The starting design was a minibinder of 66 residues with no settled position on its target, cyclopentanol dehydrogenase: the two could not be placed together with any confidence. All the structures and outcomes that follow were predicted by a model, not measured, and real binding may differ.

Target sequence: MAATIAAYGRLDILVNNAGISGSSVGDPDGVAGWDRVIAINATSVFLGTRRAAKEMAKTGGGSIVNISSIMGIVGSADSHPAYHASKAAVRNHTKAAAVRYGPMNVRVNSVHPGFLPPMLNATNQGGRDSKIPMTPLRRLGKPIEVANGVLFLASDEASFITAAELVIDGGFIAQ

Starting binder sequence: SDDARGVKLRLSRKKPPVQLAGLDPDKVEIKYNPDGTLKSIRIEDDSETAQISRDFVELLIERQEQ

Computed backbone of the complex, before any changes:
Amino acid sequence: MAATIAAYGRLDILVNNAGISGSSVGDPDGVAGWDRVIAINATSVFLGTRRAAKEMAKTGGGSIVNISSIMGIVGSADSHPAYHASKAAVRNHTKAAAVRYGPMNVRVNSVHPGFLPPMLNATNQGGRDSKIPMTPLRRLGKPIEVANGVLFLASDEASFITAAELVIDGGFIAQ
Amino acid sequence: SDDARGVKLRLSRKKPPVQLAGLDPDKVEIKYNPDGTLKSIRIEDDSETAQISRDFVELLIERQEQ
Repeated sequence: MAATIAAYGRLDILVNNAGISGSSVGDPDGVAGWDRVIAINATSVFLGTRRAAKEMAKTGGGSIVNISSIMGIVGSADSHPAYHASKAAVRNHTKAAAVRYGPMNVRVNSVHPGFLPPMLNATNQGGRDSKIPMTPLRRLGKPIEVANGVLFLASDEASFITAAELVIDGGFIAQ
Repeated sequence: SDDARGVKLRLSRKKPPVQLAGLDPDKVEIKYNPDGTLKSIRIEDDSETAQISRDFVELLIERQEQ
């Protein structure tokens, strides 16, 4: 944040793409794991959004895109409860921030990816293959497909879009 | 019109400054040209988060050259 302001005197686009899955924190009933997931996935987005909106207001506005998840919209037994909670917090905080910062010409939107391949260098891509039959488009998404949605929301072509939720999941949560 | 075949990204002012949050800053290098435009990005992280962020910046670089 500060380095961008020092170099250019303004900030026009922020993409908040912070997140850890709950799998790395273990015990689904543990408060310490819950708190860590909330701090990394949700609190960081709040702080980044607040700081960015303040800077954008000084220079005529900007666009903030928060990466949530379809798991911030629907529940499951497969993910750590804190993950769902954290992504839901990002989802609804995006709306609150959009309302709060809209008068300063700051747009705030969320993107909700579905299932993508686990890792670029993974030797087994089959961990999410069970989701393919449940996905209307019958495939996993690609990171570039999420990035295109982020780009649109960041651009002036989305100038009247704020507080919106862009689901990029191949239709997975539609049913 | 200024785009007959697709979506044209219109960023405010010449080359809008962009920030990516959620990556370890020690693993990310963003280089800028003297005029403030994005030159390149290198991310030493193979996570899904890093893949999305890399693709987004590469799309941005592509658009600012048009």

Each trial made one or two swaps in the template, the best design up to that point, and was judged against it. Swapped positions always belong to the binder.

The first trial changed E to I at position 48 and F to M at position 56, both in the binder's helix, and the design ranked about level with the template. One swap replaced an acid with a hydrophobic branch, and the other replaced a ring with a flexible chain. Neither design had a reliable placement, so there were no contacts to compare, and the swaps were not kept.

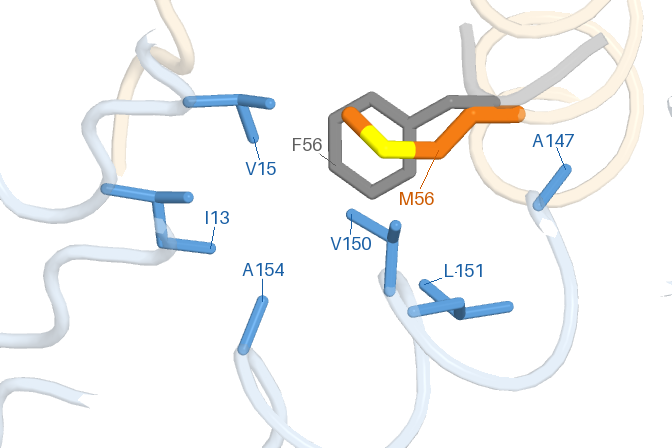
F to M at position 56, with the old side chain in gray, the new one in orange, and target residues including I13, V15, V150 and L151 in blue. In every panel, a dashed line is a polar contact in that particular model; some don't hold up in repeat predictions, and the text doesn't count them.

Swapping A to I at position 21, in the binder's first strand, also left the ranking about where it was. Isoleucine offered more hydrophobic surface and generally suits strands, but the binder still found no definite seat. The starting design remained the template.

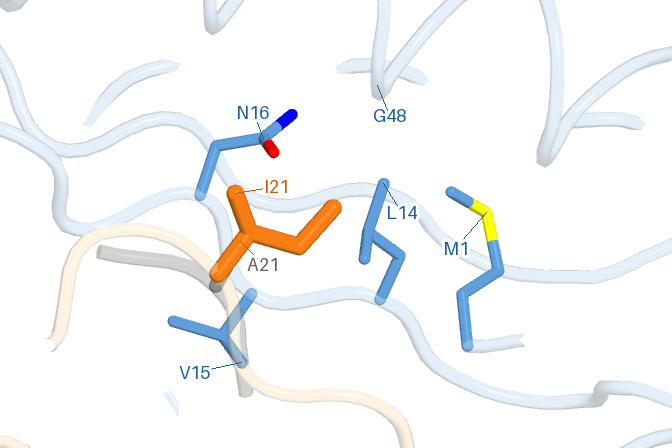
A to I at position 21, with target M1, L14, V15 and N16.

With Q to I at position 51, the design ranked lower. The helix had traded a polar amide for a hydrophobic side chain, but with the placement uncertain both before and after, no contact could explain the drop. Glutamine stayed.

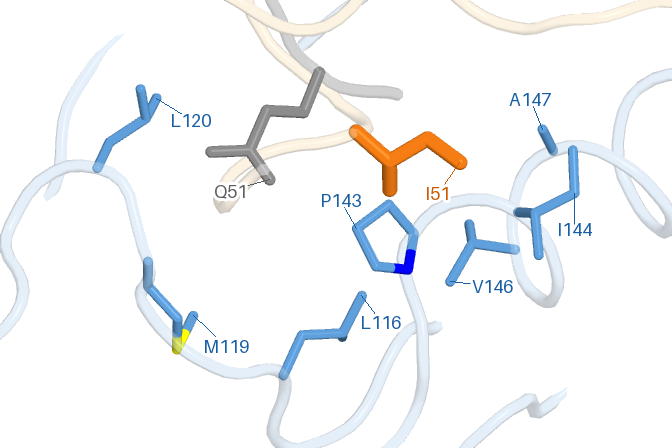
Q to I at position 51, with target L116, M119, P143 and I144.

The next trial paired Q to I at position 51 with L to W at position 59, and it too ranked below the template. A large aromatic side chain two turns along the helix did not settle the binder. Since the isoleucine had already lowered the ranking alone, the result said little about tryptophan, and both swaps were dropped.

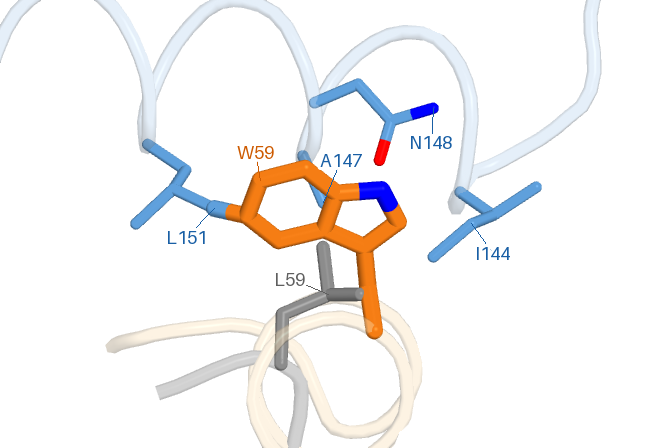
L to W at position 59, with target I144, A147, N148 and L151.

Changing L to Y at position 9 and P to K at position 17 ranked higher, and the binder now took up a defined position. Its Y9, in a loop, lay against target L151, F152, S155 and E157, a mixed patch suited to a ring with a polar tip. Its K17, in the first strand, rested against target Y8 and R10 and made backbone hydrogen bonds with target D12 and I13. Proline has no backbone NH to donate, so replacing it may have helped the binder's strand pair with the target's. The swaps came together, however, and neither could take sole credit. Both entered the template.

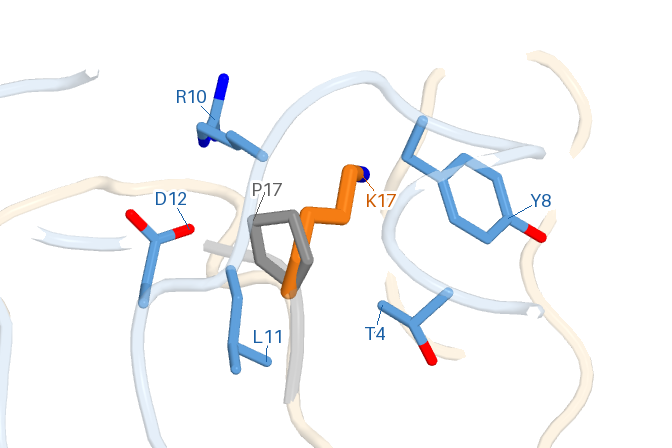
P to K at position 17, with target Y8, R10 and D12.

On that template, Q to P at position 19 with D to A at position 55 ranked lower. Binder Q19 had paired its backbone with target I13 and V15 and touched target L14. Binder D55 had sat against target P143 and I144, hydrogen bonding to the latter's backbone. After the swaps, the placement was uncertain again. Proline could have interrupted the strand pairing, and alanine could not make the aspartate's hydrogen bond, so either might have been responsible. Neither was kept.

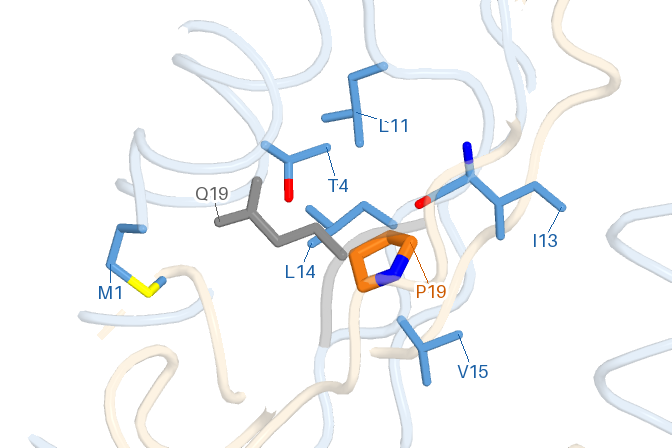
Q to P at position 19, laid onto the earlier design's pose, with target I13, L14 and V15.

A single swap of L to F at position 11 ranked far higher. The leucine in this binder loop had reached only target S155, whereas phenylalanine also met target I13 and A154. The larger ring probably filled a hydrophobic space between the target's strand and the end of its helix. Elsewhere, binder R63 gained contact with target L151, while binder R13 lost a salt bridge to target D12. The large improvement came despite that loss, and F11 was carried forward.

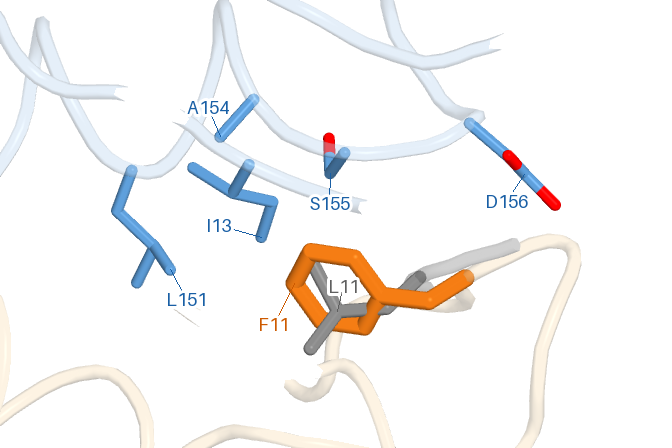
L to F at position 11, with target I13, A154 and S155.

Replacing K with L at position 17 moved the design down the ranking. Lysine had lain against target R10, close to a like charge. Leucine removed that repulsion, kept the contact and the backbone hydrogen bonds, and also touched target Y8, while binder R13 recovered its salt bridge to target D12. These changes looked favorable, so the contacts did not explain the result. The template kept K17.

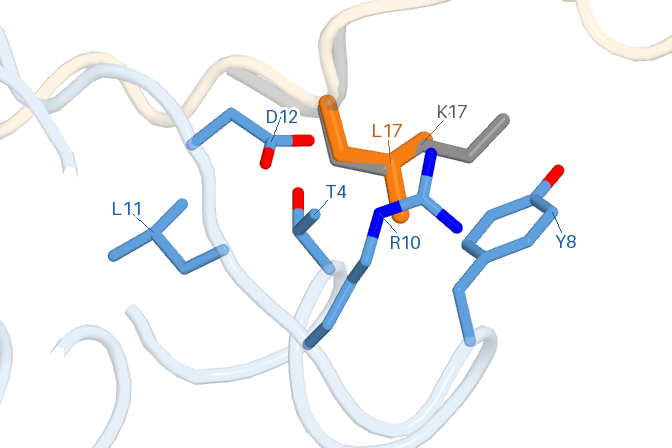
K to L at position 17, with target Y8, R10 and D12.

The trial of R to N at position 13 ranked higher. Arginine, in the binder's loop, had touched target R10 and D12 and hydrogen bonded to the backbone of target T59, but it had also put its positive charge near target R10. Asparagine gave up the T59 bond, kept both other neighbors and hydrogen bonded to target D12, which binder P16 now touched as well. A short, neutral, polar side chain seemed to suit this spot, where it could engage the acid without repelling the nearby arginine. This design became the template.

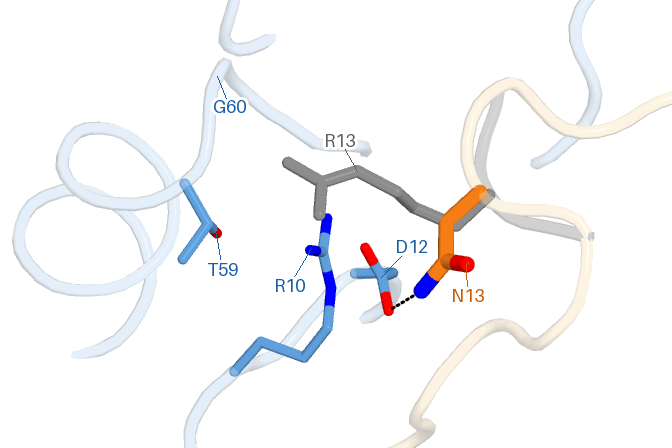
R to N at position 13, with target R10, D12 and T59.

Changing F to L at position 11 ranked far lower. Leucine again reached only target S155, giving up the ring's contacts with target I13 and A154. Binder N13 no longer nestled against target R10 and D12, and binder P16 lost target D12, although binder L59 gained target L151. The same preference had now appeared in both directions, which suggested that the ring anchored this loop. Phenylalanine was retained.

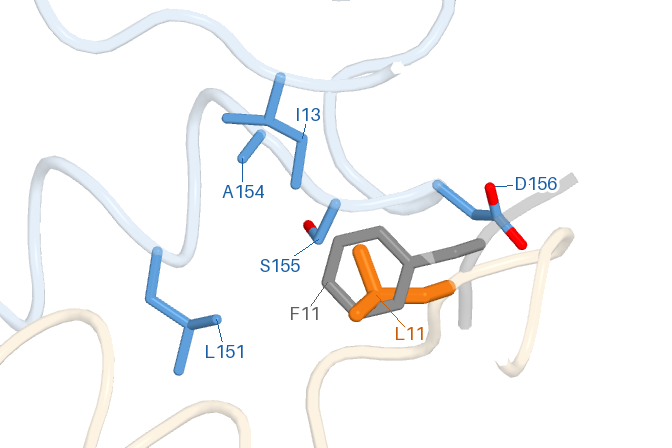
F to L at position 11, with target I13, A154 and S155.

Swapping Q to K at position 19 made little difference to the ranking. Glutamine had touched target M1, L11 and L14 and hydrogen bonded to target T4 and the backbone of M1. Of these, lysine kept only L14, and it came near the like charge of target R51. Binder K17 and Y32 also lost contact with target Y8. The backbone bonds to target I13 and V15 survived, however, and may have mattered more than the side chain. The template was unchanged.

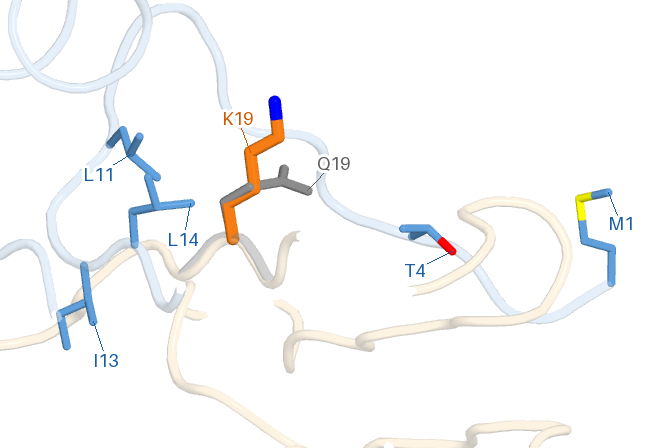
Q to K at position 19, with target M1, T4, L11 and L14.

With Q to V at position 19, the design again ranked about the same. Valine lay against target M1, T4, L11 and L14, replacing glutamine's side-chain hydrogen bonds with nonpolar contact while preserving the backbone pairing with target I13 and V15. Polar, charged and hydrophobic residues had all fared alike here, as would be expected of a position working mainly through its backbone. Q19 stayed.

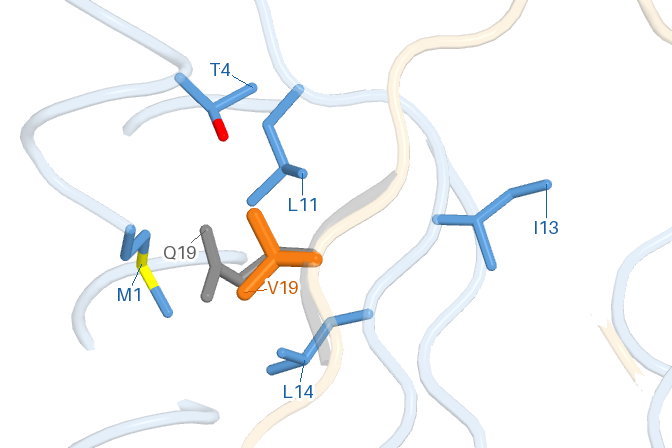
Q to V at position 19, with target M1, T4, L11 and L14.

Two helix swaps, F to Y at position 56 and L to V at position 59, together ranked far lower. Binder F56 had sat among target I13, V15, V150, L151 and A154, and binder L59 against target I144, A147 and N148. The variant could not be placed reliably. Tyrosine may have pushed a hydroxyl into a nonpolar pocket, while valine is shorter than leucine and less suited to a helix. The trial could not separate these effects, and both swaps were discarded.

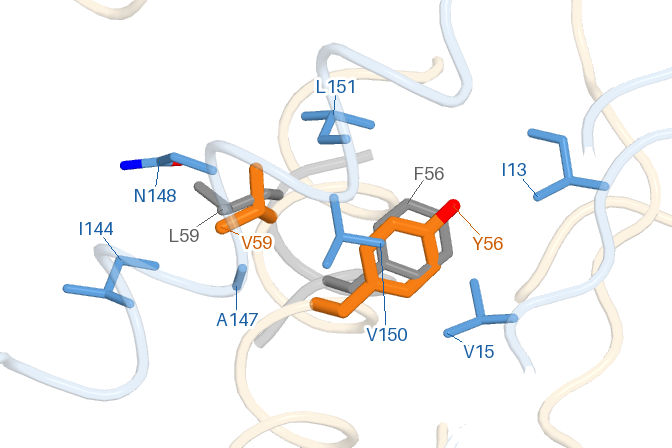
F to Y at position 56 and L to V at position 59, with target I13, V15, I144, A147, N148, V150 and L151.

On its own, F to S at position 56 ranked far below the template. Serine was small and polar, a poor substitute for the ring's broad hydrophobic contact with the target's strand and helix, and the binder lost its defined position. This pointed to F56 as an anchor, and it was kept. Methionine had been tolerated there in the first trial, but that design had no settled interface to lose.

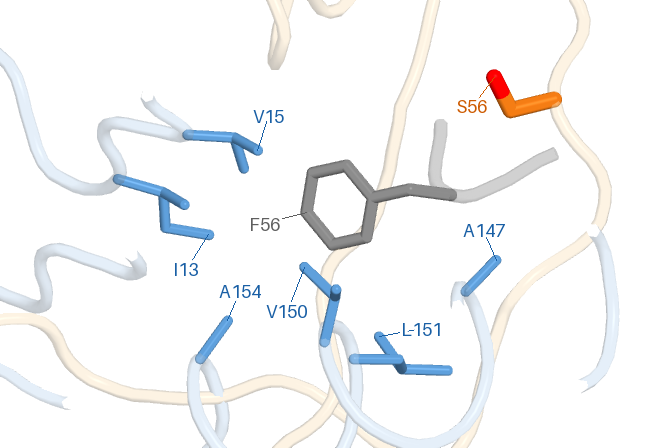
F to S at position 56, laid onto the earlier design's pose, with target I13, V15, V150, L151 and A154.

The swap of V to S at position 18 also ranked far lower. Valine, in the binder's first strand, had rested against target I13, and with serine no dependable placement remained. Target I13 also met binder F11 and F56, so valine probably belonged to a shared hydrophobic cluster. Its branched side chain may have helped hold the strand's shape too. The template kept V18.

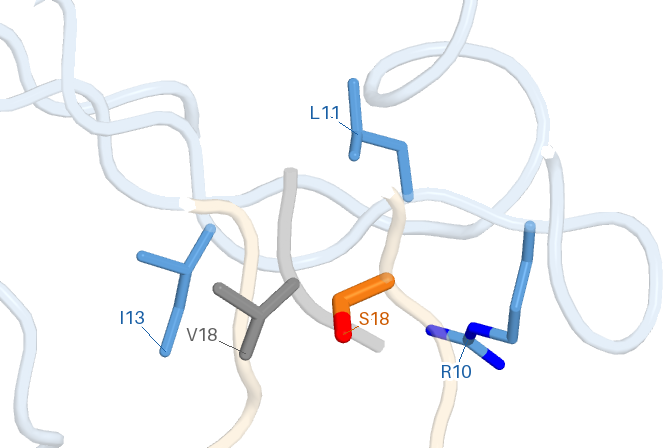
V to S at position 18, with target R10, L11 and I13.

Changing L to Y at position 60 sent the design far down the ranking. Both side chains reached from the binder's helix to target L151. Elsewhere, binder N13 lost its close fit with target R10 and D12, and binder Q19 lost target L11, while binder P16 gained target I13 and binder Y32 hydrogen bonded to target T4. The bulkier ring may have shifted the wider interface, though the local contact did not explain so large a fall. Leucine stayed.

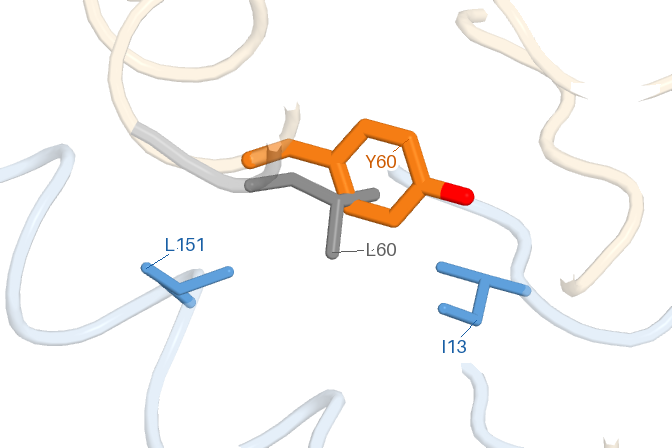
L to Y at position 60, with target I13 and L151.

Combining Q to V at position 19 with F to G at position 56 ranked far lower, and the binder no longer had a clear seat. Valine alone had made little difference, so glycine was the likely cause. It removed the whole side chain from the hydrophobic pocket around target V15 and V150, and it tends to loosen helices. Neither swap was adopted.

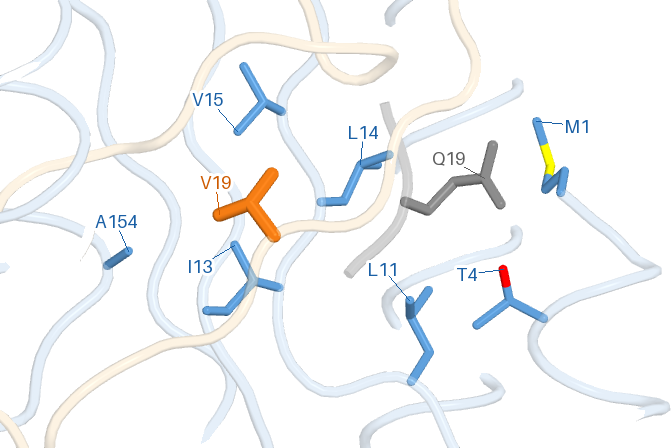
Q to V at position 19, laid onto the earlier design's pose, with target M1, T4, L11 and L14.

With I to P at position 52, the design ranked far below the template. Isoleucine had fitted against target L116, P143 and V146, while the proline variant could not be positioned with confidence. Proline probably both gave up that hydrophobic fit and distorted the helix carrying binder F56. The swap was rejected.

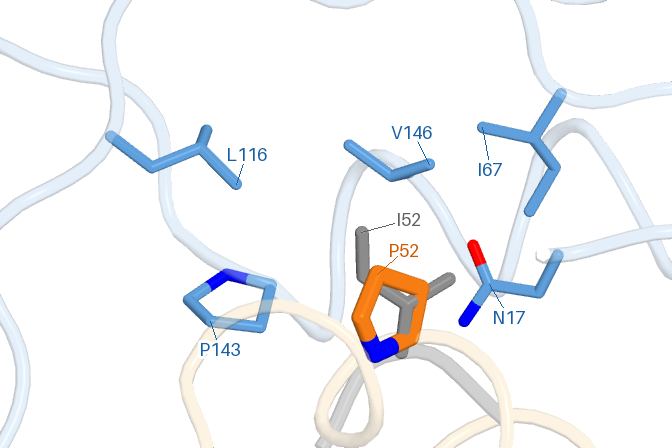
I to P at position 52, with target L116, P143 and V146.

The best design overall carried four swaps: L to Y at position 9, L to F at position 11, R to N at position 13 and P to K at position 17. It ranked far higher than the start and had a confidently predicted interface.

Final binder sequence: SDDARGVKYRFSNKKPKVQLAGLDPDKVEIKYNPDGTLKSIRIEDDSETAQISRDFVELLIERQEQ

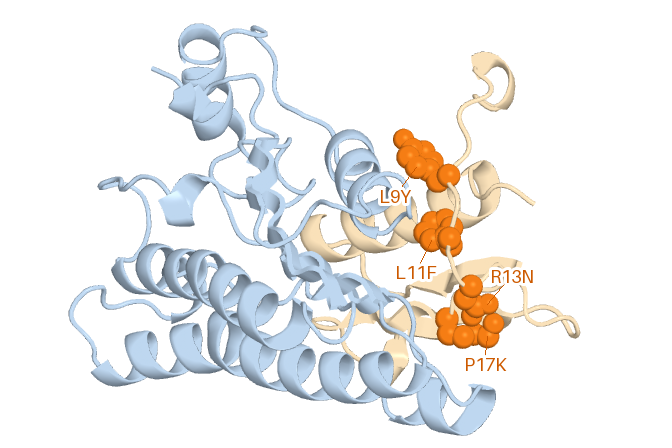
The whole final complex, with the target in pale blue, the binder in pale orange and the side chains that differ from the start as orange spheres.

Against this target, the predictions favored a binder strand, at positions 17 to 21, that paired through its backbone with the target from D12 to N17. Lysine was preferred to leucine at binder position 17, for no evident reason, and hydrophobic valine was strongly preferred to serine at 18. Position 19 accepted glutamine, lysine or valine. In the preceding binder loop, the predictions favored phenylalanine at 11 to reach target I13 and A154, and a short, neutral hydrogen bonder at 13 beside target R10 and D12. Binder Y9 covered target L151 and F152, though it was never tested alone.

The binder's helix supplied the other main surface, a hydrophobic face of I52, F56, L59 and L60, with the F56 ring seated between the target's strand and helix. The predictions favored keeping that face intact, and avoiding small residues at 56, serine at 18, tyrosine at 60, arginine at 13, and proline in the helix or, less certainly, in the pairing strand.